Scientist: How does a binder grip a patch of helices and loops where greasy side chains lie among charged and polar ones? Our target is a Deinococcus Clp protease N-terminal domain-containing protein, and the binder is a nanobody.

Target: MISEHLQLAIGRAAAHAREAGHEYVTQEHLLLALTHDPEALEALLALGADVEALREALETELGALEVVPGSEPDFTLGLHRVVQGAVLQLHASGKGTQEADGARVLVELLEEPDSPARAALEAQGSTGWTCSITSRMAWPRSKAAAANAMWLG

Starting nanobody: QVQLQESGGGLVQAGGSLRLSCAVSGSILVPLNMGWYRQAPGKQREFVASIDLLGSANYRDSVKGRFTISRDNAKNTVYLQMNSLKPEDTAVYYCNARVLLLGSDKPVARYWGQGTQVTVSS

Structure prediction before any mutation:
């Protein structure tokens, strides 16, 4: 299940892309929307992120995207993957009756190969927390992810 | 699979009101944009109203001020409150939703209900 806060964050990302004339709703649109989501914001702050610097970097990056007037933005496969991944993580850990929230999606975003979320934070100089998040995050992972032996569930 | 189920249609006198409902059901899903279209006999299907996840609504000009679209995100349900009904509002009303499916490998798709008849007598 998807929490109401996470639904609103997805809605913010989609509205942003539509209003800006962007062809796609991307992981970066979702990350920016998540900086205003209560659960994701709390997680970012607990990890030591400079959230305003993150918002500014994302706004600059997204503001440079090509404008394609009049199109209804499609969701990228990468966005779908991270949202679906947050739901599947709950089911794999036996918590399938709990709602996926913005904090779980943030975890999925940060664990993406060549993560745009990590790249956005690294570009602004928030170097220390990215290493901490990839090596010491304590949240449930799928059985396949546990085989890599670096995560505490 | 995704199902859209309309209800609330019927026969009403001019000046009357009806409230249409449409529930989106299926596996784990997020209805993105939801809305209503209508088709009168011998005419093309036309847009009536839509609403996004944030509650931002759009209306066909001929229904502004008389119709109100709303949604309940906890129930994945969209409503159309139709007031001051006129004979020209007579049509089959179709629910429409763009849906993000989280329990399958199928990404975003658009779904339609089977329609509900609204008849406004003069």
């Amino acid at each position: 299940m998807i929490s109401e806060h996470l639904q609103l964050a997805i809605g913010r990302a989609a509205a942003h892309a539509r209003e800006a004339g962007h062809e796609y709703v991307t992981q970066e649109h979702l990350l920016l929307a998540l900086t205003h989501d209560p659960e994701a914001l709390e997680a970012l702050l607990a990890l030591g992120a400079d959230v305003e610097a993150l918002r500014e970097a994302l706004e600059t990056e997204l503001g440079a995207l090509e404008v394609v007037p009049g199109s209804e933005p499609d969701f990228t496969l990468g966005l779908h993957r991270v949202v679906q991944g947050a739901v599947l993580q709950l089911h794999a850990s036996g918590k399938g009756t709990q709602e996926a929230d913005g904090a779980r999606v943030l975890v999925e975003l940060l664990e993406e190969p060549d993560s745009p979320a990590r790249a956005a934070l690294e570009a602004q100089g928030s170097t220390g927390w990215t290493c901490s998040i990839t090596s010491r995050m304590a949240w449930p992972r799928s059985k396949a992810a546990a085989a890599n032996a670096m995560w505490l569930g | 699979q995704v199902q859209l189920q309309e209800s609330g249609g019927g026969l009403v006198q001019a000046g009357g009101s009806l409230r249409l409902s449409c529930a989106v059901s299926g596996s784990i899903l997020v209805p993105l944009n939801m809305g209503w279209y209508r088709q009168a006999p011998g005419k093309q299907r036309e847009f009536v109203a839509s609403i996004d996840l944030l509650g931002s609504a759009n209306y066909r000009d001929s229904v502004k001020g008389r119709f109100t679209i709303s949604r309940d995100n906890a129930k994945n349900t969209v409503y159309l409150q139709m007031n001051s009904l006129k004979p020209e509002d007579t049509a089959v009303y179709y629910c429409n939703a763009r849906v993000l499916l989280l329990g399958s490998d199928k990404p975003v798709a658009r779904y339609w209900g089977q329609g509900t008849q609204v008849t406004v007598s003069s």

Colleague: It has to cover the nonpolar surface while leaving polar groups with partners or water. All structures here are predicted, and each effect comes from comparing modelled interfaces, not from measurement. Numbering runs sequentially along each chain, not by an antibody scheme.

Scientist: The first step is the replacement V30F, in the binder's CDR1. What happens?

Colleague: It is predicted to bind better and becomes the parent, the design to beat. Val30 reached only the target's Ile2, while the larger ring also covers Gln7 and Ile10. That added coverage probably outweighs the contacts that the binder's Ile28 and Leu102 give up.

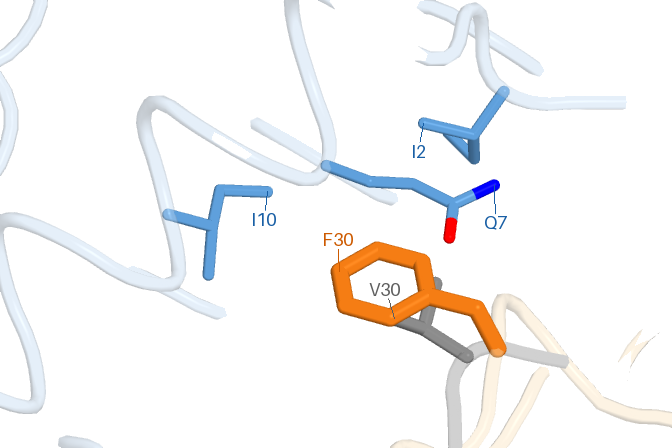
V30F beside target Ile2, Gln7 and Ile10, with the old side chain gray, the new one orange and target residues blue. The close-ups each come from a single predicted structure, whose polar contacts are dashed; the discussion ignores those that don't recur across predictions.

Scientist: What about L32W, L53I and L100V, one in each CDR?

Colleague: The calculation disfavors them, so the parent stays. Trp32 keeps the target's Phe75 and adds Gly11 and Ala14, and Ile53 meets Gln7 and Gly11 as leucine did. But the shorter Val100 loses target His80, and the binder's Asn33 loses its hydrogen bond to Glu72. No single replacement can be blamed.

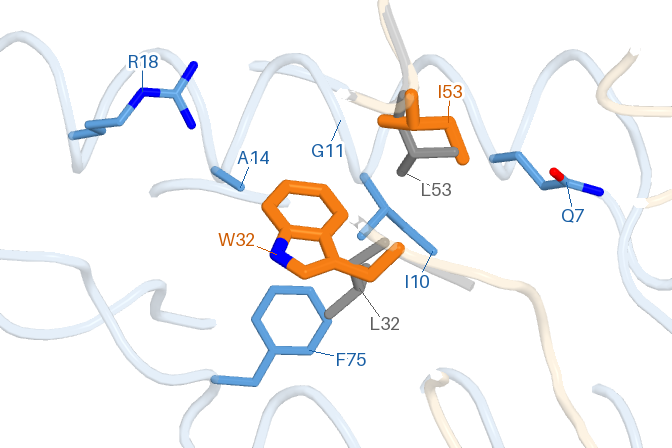
L53I and L32W with target Gln7, Ile10, Gly11, Ala14, Arg18 and Phe75.

Scientist: And L32V, with L102Q and G103S in CDR3?

Colleague: That variant is predicted to bind far worse, and its placement is uncertain. In the parent, Leu32 rests on target Phe75, while Leu102 leans on Gln84 and the Gly103 backbone hydrogen-bonds to it. Lost nonpolar surface or a less pliable loop could be responsible.

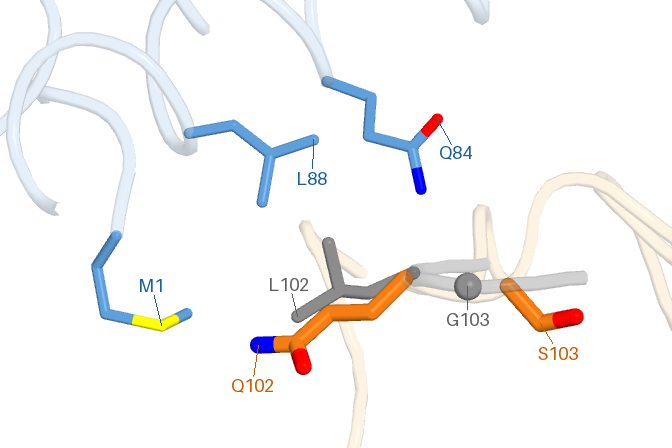
L102Q and G103S near target Met1, Gln84 and Leu88.

Scientist: How do L29G in CDR1 and R98Q in CDR3 fare?

Colleague: They are strongly disfavored by the calculation, which finds no reliable docking. Leu29 lay against target Gln84 and Val87, and Arg98 formed salt bridges with Glu72 and Asp74. Glycine has no side chain to offer and glutamine no charge, so either loss might matter.

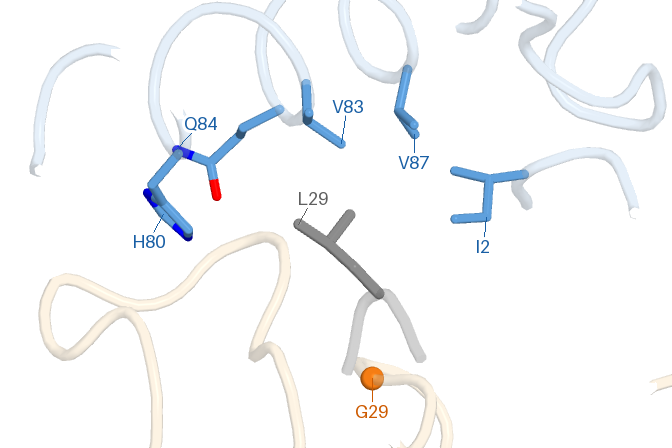
L29G with target Ile2, His80, Val83, Gln84 and Val87.

Scientist: Suppose we combine F30Y, G103I and, in CDR2, D52L.

Colleague: Predicted binding is much worse, with no trustworthy complex to inspect. Leucine cannot reproduce the salt bridge from Asp52 to target Arg18. Tyrosine adds a hydroxyl to the ring that met Ile2, Gln7 and Ile10, and isoleucine may constrain the backbone that bonded to Gln84. These possible costs can't be separated.

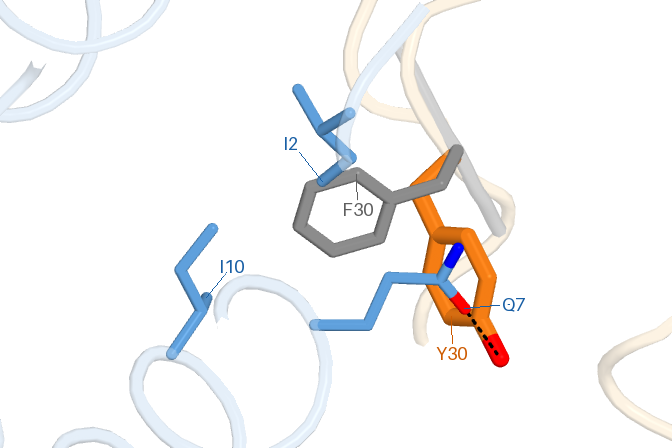
F30Y beside target Ile2, Gln7 and Ile10.

Scientist: What does D105S do in CDR3?

Colleague: The calculation favors it, and it joins V30F in the parent. Aspartate and serine both only graze target Leu77, so contacts don't explain the gain. Removing a charge near a nonpolar residue might help.

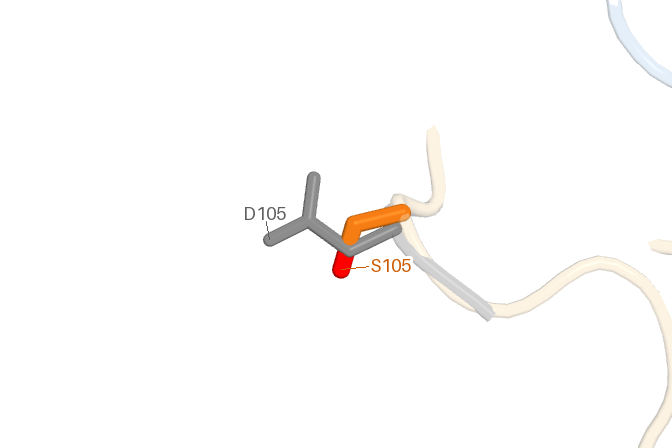
D105S, with no target residue close enough to be drawn.

Scientist: And V108S, further along that loop?

Colleague: It is predicted to bind worse and is dropped. Val108 sat against target Phe75, whereas serine makes no lasting contact. Other contacts shift both ways, including loss of the hydrogen bond from Arg98 to the target's Pro73 backbone. I infer that the aromatic ring prefers a nonpolar neighbor here.

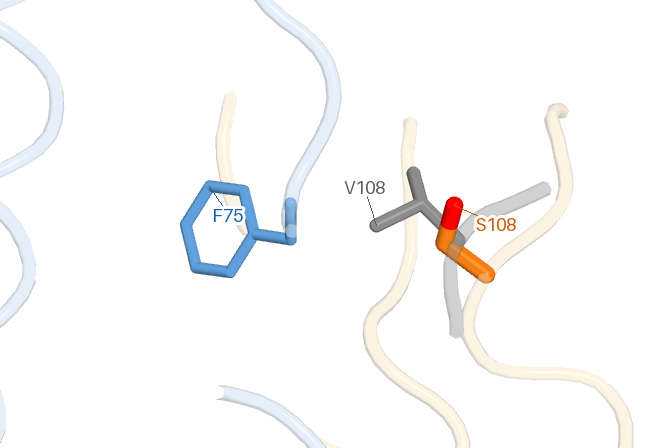
V108S beside target Phe75.

Scientist: The next step combines L29M and L32I with S104K in CDR3.

Colleague: This set is heavily disfavored by the calculation. Met29 gives up leucine's contact with target Gln84, Ile32 still meets Phe75, and Lys104 skims His80 and Gln84 as serine did. The binder's Asn33 also lets go of Glu72. These modest changes don't readily explain so large a drop.

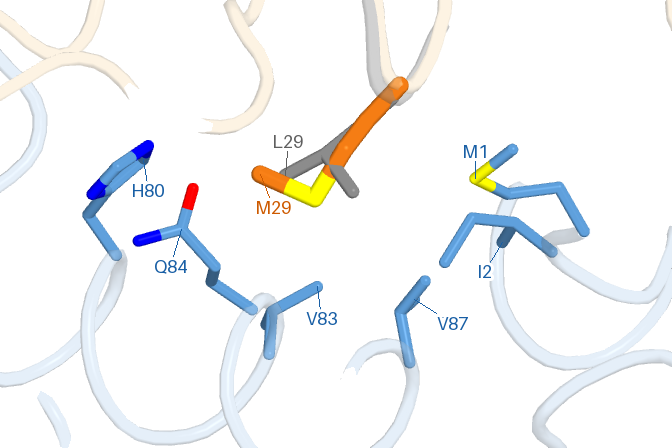
L29M with target Met1, Ile2, His80, Val83, Gln84 and Val87.

Scientist: What about S56T alone, in CDR2?

Colleague: It is predicted to bind about as well as the parent, which is kept. Neither serine nor threonine holds a contact with the target, so the extra methyl group seems to matter little, although the binder's Leu53 slips off Gln7.

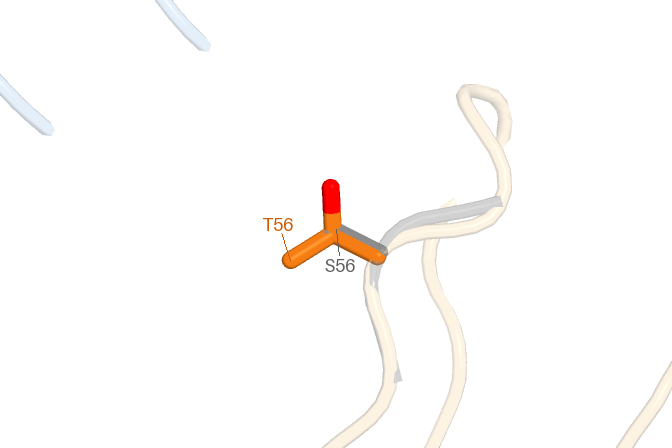
S56T, with no target residue within drawing range.

Scientist: And L29F, L100I and L102N together?

Colleague: The variant is predicted to bind far worse, and the model cannot settle on a position for it. The binder's Leu29 touched Gln84, Leu100 touched Phe75 and His80, and Leu102 touched Met1 and Gln84. Changing their bulk, branching and polarity at once may spoil the fit along that helix.

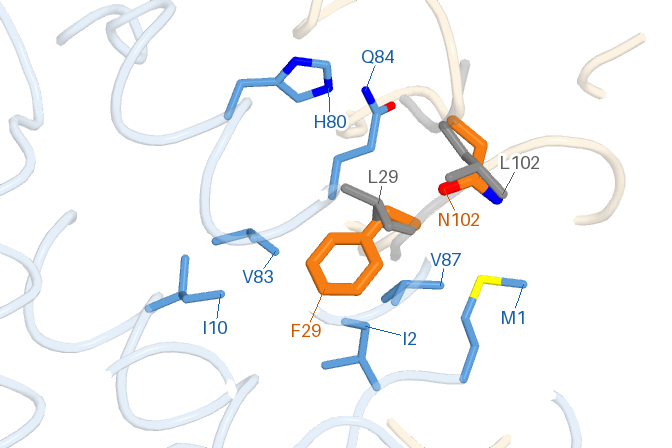
L29F and L102N laid onto the parent's pose, near target Ile2, His80, Val83, Gln84 and Val87.

Scientist: How about L29I and S104E, with L54I in CDR2?

Colleague: The calculation strongly disfavors them and gives no dependable arrangement. Leu54 lay across target Leu8, Gly11 and Arg12, and Leu29 against Gln84. Isoleucine branches closer to the backbone and may fit those spots poorly. Glu104 also adds charge where serine brushed His80 and Gln84, so the cause remains open.

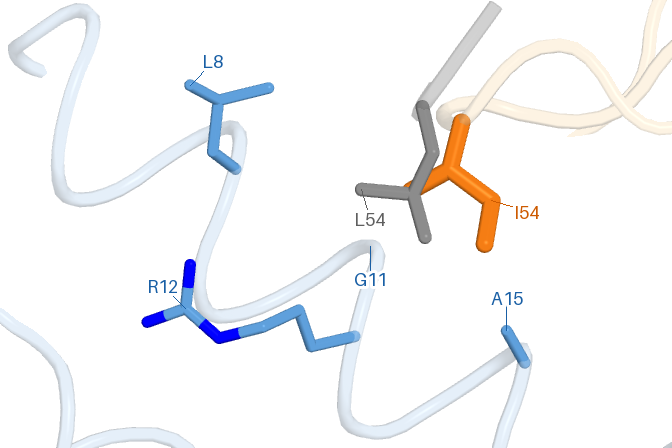
L54I with target Leu8, Gly11, Arg12 and Ala15.

Scientist: What comes of I28F and L32I, both in CDR1?

Colleague: The pair is predicted to bind better, and both enter the parent. Ile28 only grazed target Met1, but Phe28 reaches Val87, Leu88 and His91, a surface suited to a broad ring. Ile32 keeps Phe75. The binder's Leu102 regains Ile2 and Val83, while Leu29 loses Gln84 and Asn33 loses Glu72. The ring is a plausible contributor, though this step doesn't isolate it.

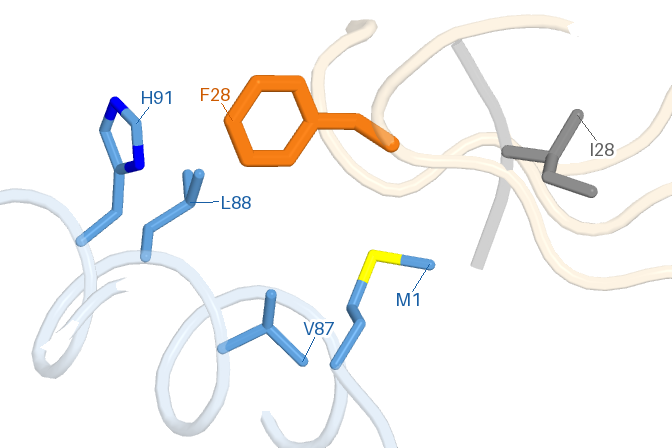
I28F with target Met1, Val87, Leu88 and His91.

Scientist: And L54Y, with R110L in CDR3?

Colleague: They are sharply disfavored by the calculation, leaving the binding position in doubt. Arg110 had no persistent target contact, whereas Leu54 nestled against Leu8, Gly11 and Arg12. Tyrosine may suit that shallow spot poorly, but losing Arg110 could also disturb the nanobody's own loop.

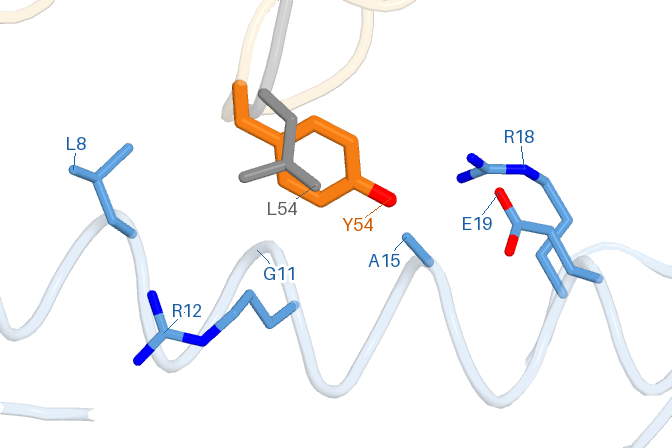
L54Y laid onto the parent's pose, with target Leu8, Gly11, Arg12, Ala15, Arg18 and Glu19.

Scientist: What if F30I and N33D in CDR1 accompany S56T?

Colleague: That combination is favored by the calculation, and all three are carried forward. The contacts don't explain why. Ile30 keeps target Ile2 but loses Gln7 and Ile10, and the binder's Leu100 leaves His80. Asn33 only skirted Glu72, and Asp33 now puts a like charge beside it. Thr56 remains out of contact. Evidently the ring at position 30 is dispensable in this setting.

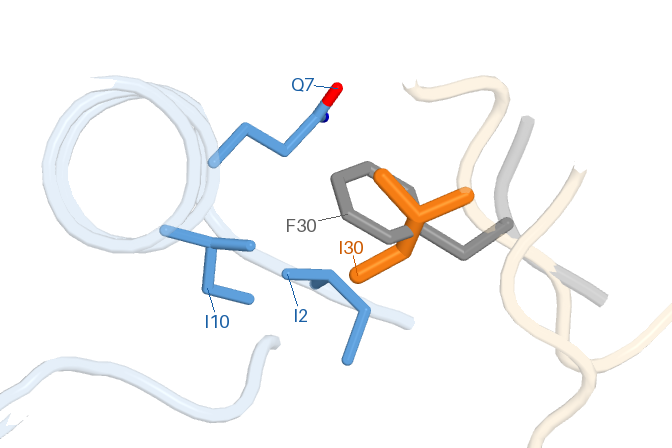
F30I beside target Ile2, Gln7 and Ile10.

Scientist: What happens with L102W by itself?

Colleague: It is predicted to bind much worse and is not kept. Tryptophan meets the same target residues as leucine, Ile2, Val83 and Gln84. Although the binder's Leu100 recovers His80, Phe28 loses Val87. The bulky ring may be crowding a space that leucine already fills.

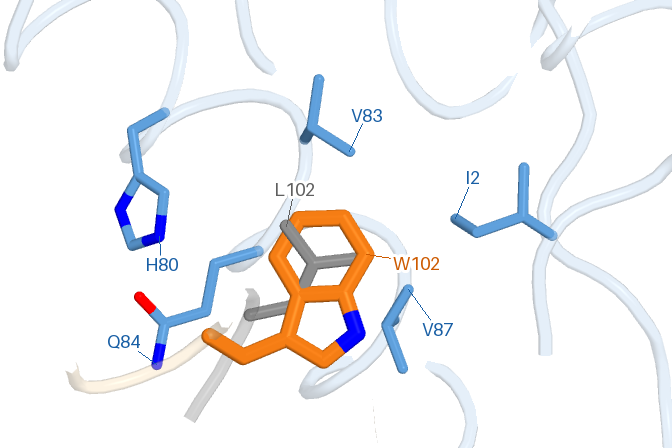
L102W with target Ile2, His80, Val83, Gln84 and Val87.

Scientist: And its CDR3 neighbor, with L101N?

Colleague: The calculation has no real preference, so the parent stands. Both residues hydrogen-bond to target His80 through their backbone, which probably explains the tolerance. The backbone bond to Gln84 passes from Gly103 to Leu102, and Leu100 touches His80 again.

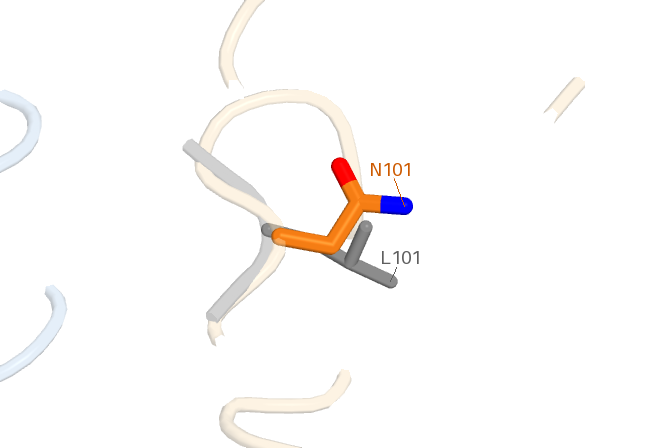
L101N, with no target residue near enough to be drawn.

Scientist: Which design comes out best overall?

Colleague: The one carrying I28F, V30I, L32I, N33D, S56T and D105S. It is predicted to bind far better than the start, with a confidently modelled interface.

Final nanobody: QVQLQESGGGLVQAGGSLRLSCAVSGSFLIPIDMGWYRQAPGKQREFVASIDLLGTANYRDSVKGRFTISRDNAKNTVYLQMNSLKPEDTAVYYCNARVLLLGSSKPVARYWGQGTQVTVSS

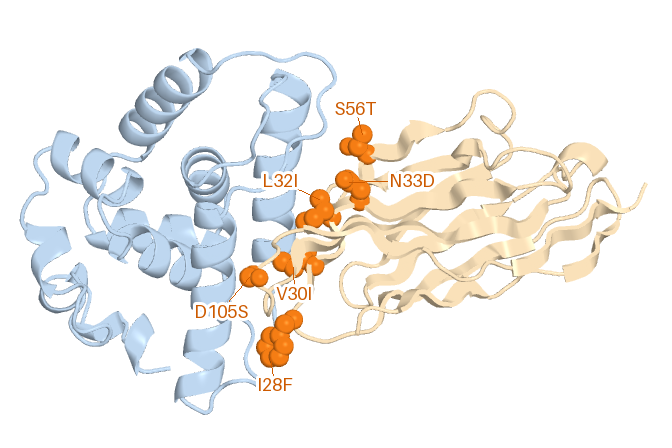
The whole final complex, with the target pale blue, the binder pale orange and side chains that differ from the start as orange spheres.

Scientist: So what does this target want from a binder?

Colleague: The predictions favor well-fitted nonpolar side chains, flanked by complementary charges. The binder's Ile32, Leu100 and Val108 gather around target Phe75. Leu53 and Leu54 cover the helix from Gln7 to Arg12, Phe28 reaches Val87, Ile30 meets Ile2, and Leu102 fits against Ile2, Val83 and Gln84. Asp52 pairs with target Arg18 and Arg98 with Glu72, while the CDR3 backbone at 101 and 103 hydrogen-bonds to His80 and Gln84. Serine is preferred to aspartate at 105, and positions 56 and 101 tolerate the replacements tried.

The clearest things to avoid are tryptophan at 102 and serine at 108. Every variant that altered the binder's Leu29, Asp52, Leu54, Arg98 or Gly103 is also predicted to bind far worse. Each carried other replacements, so keeping those residues is prudent, though their individual importance is unproven.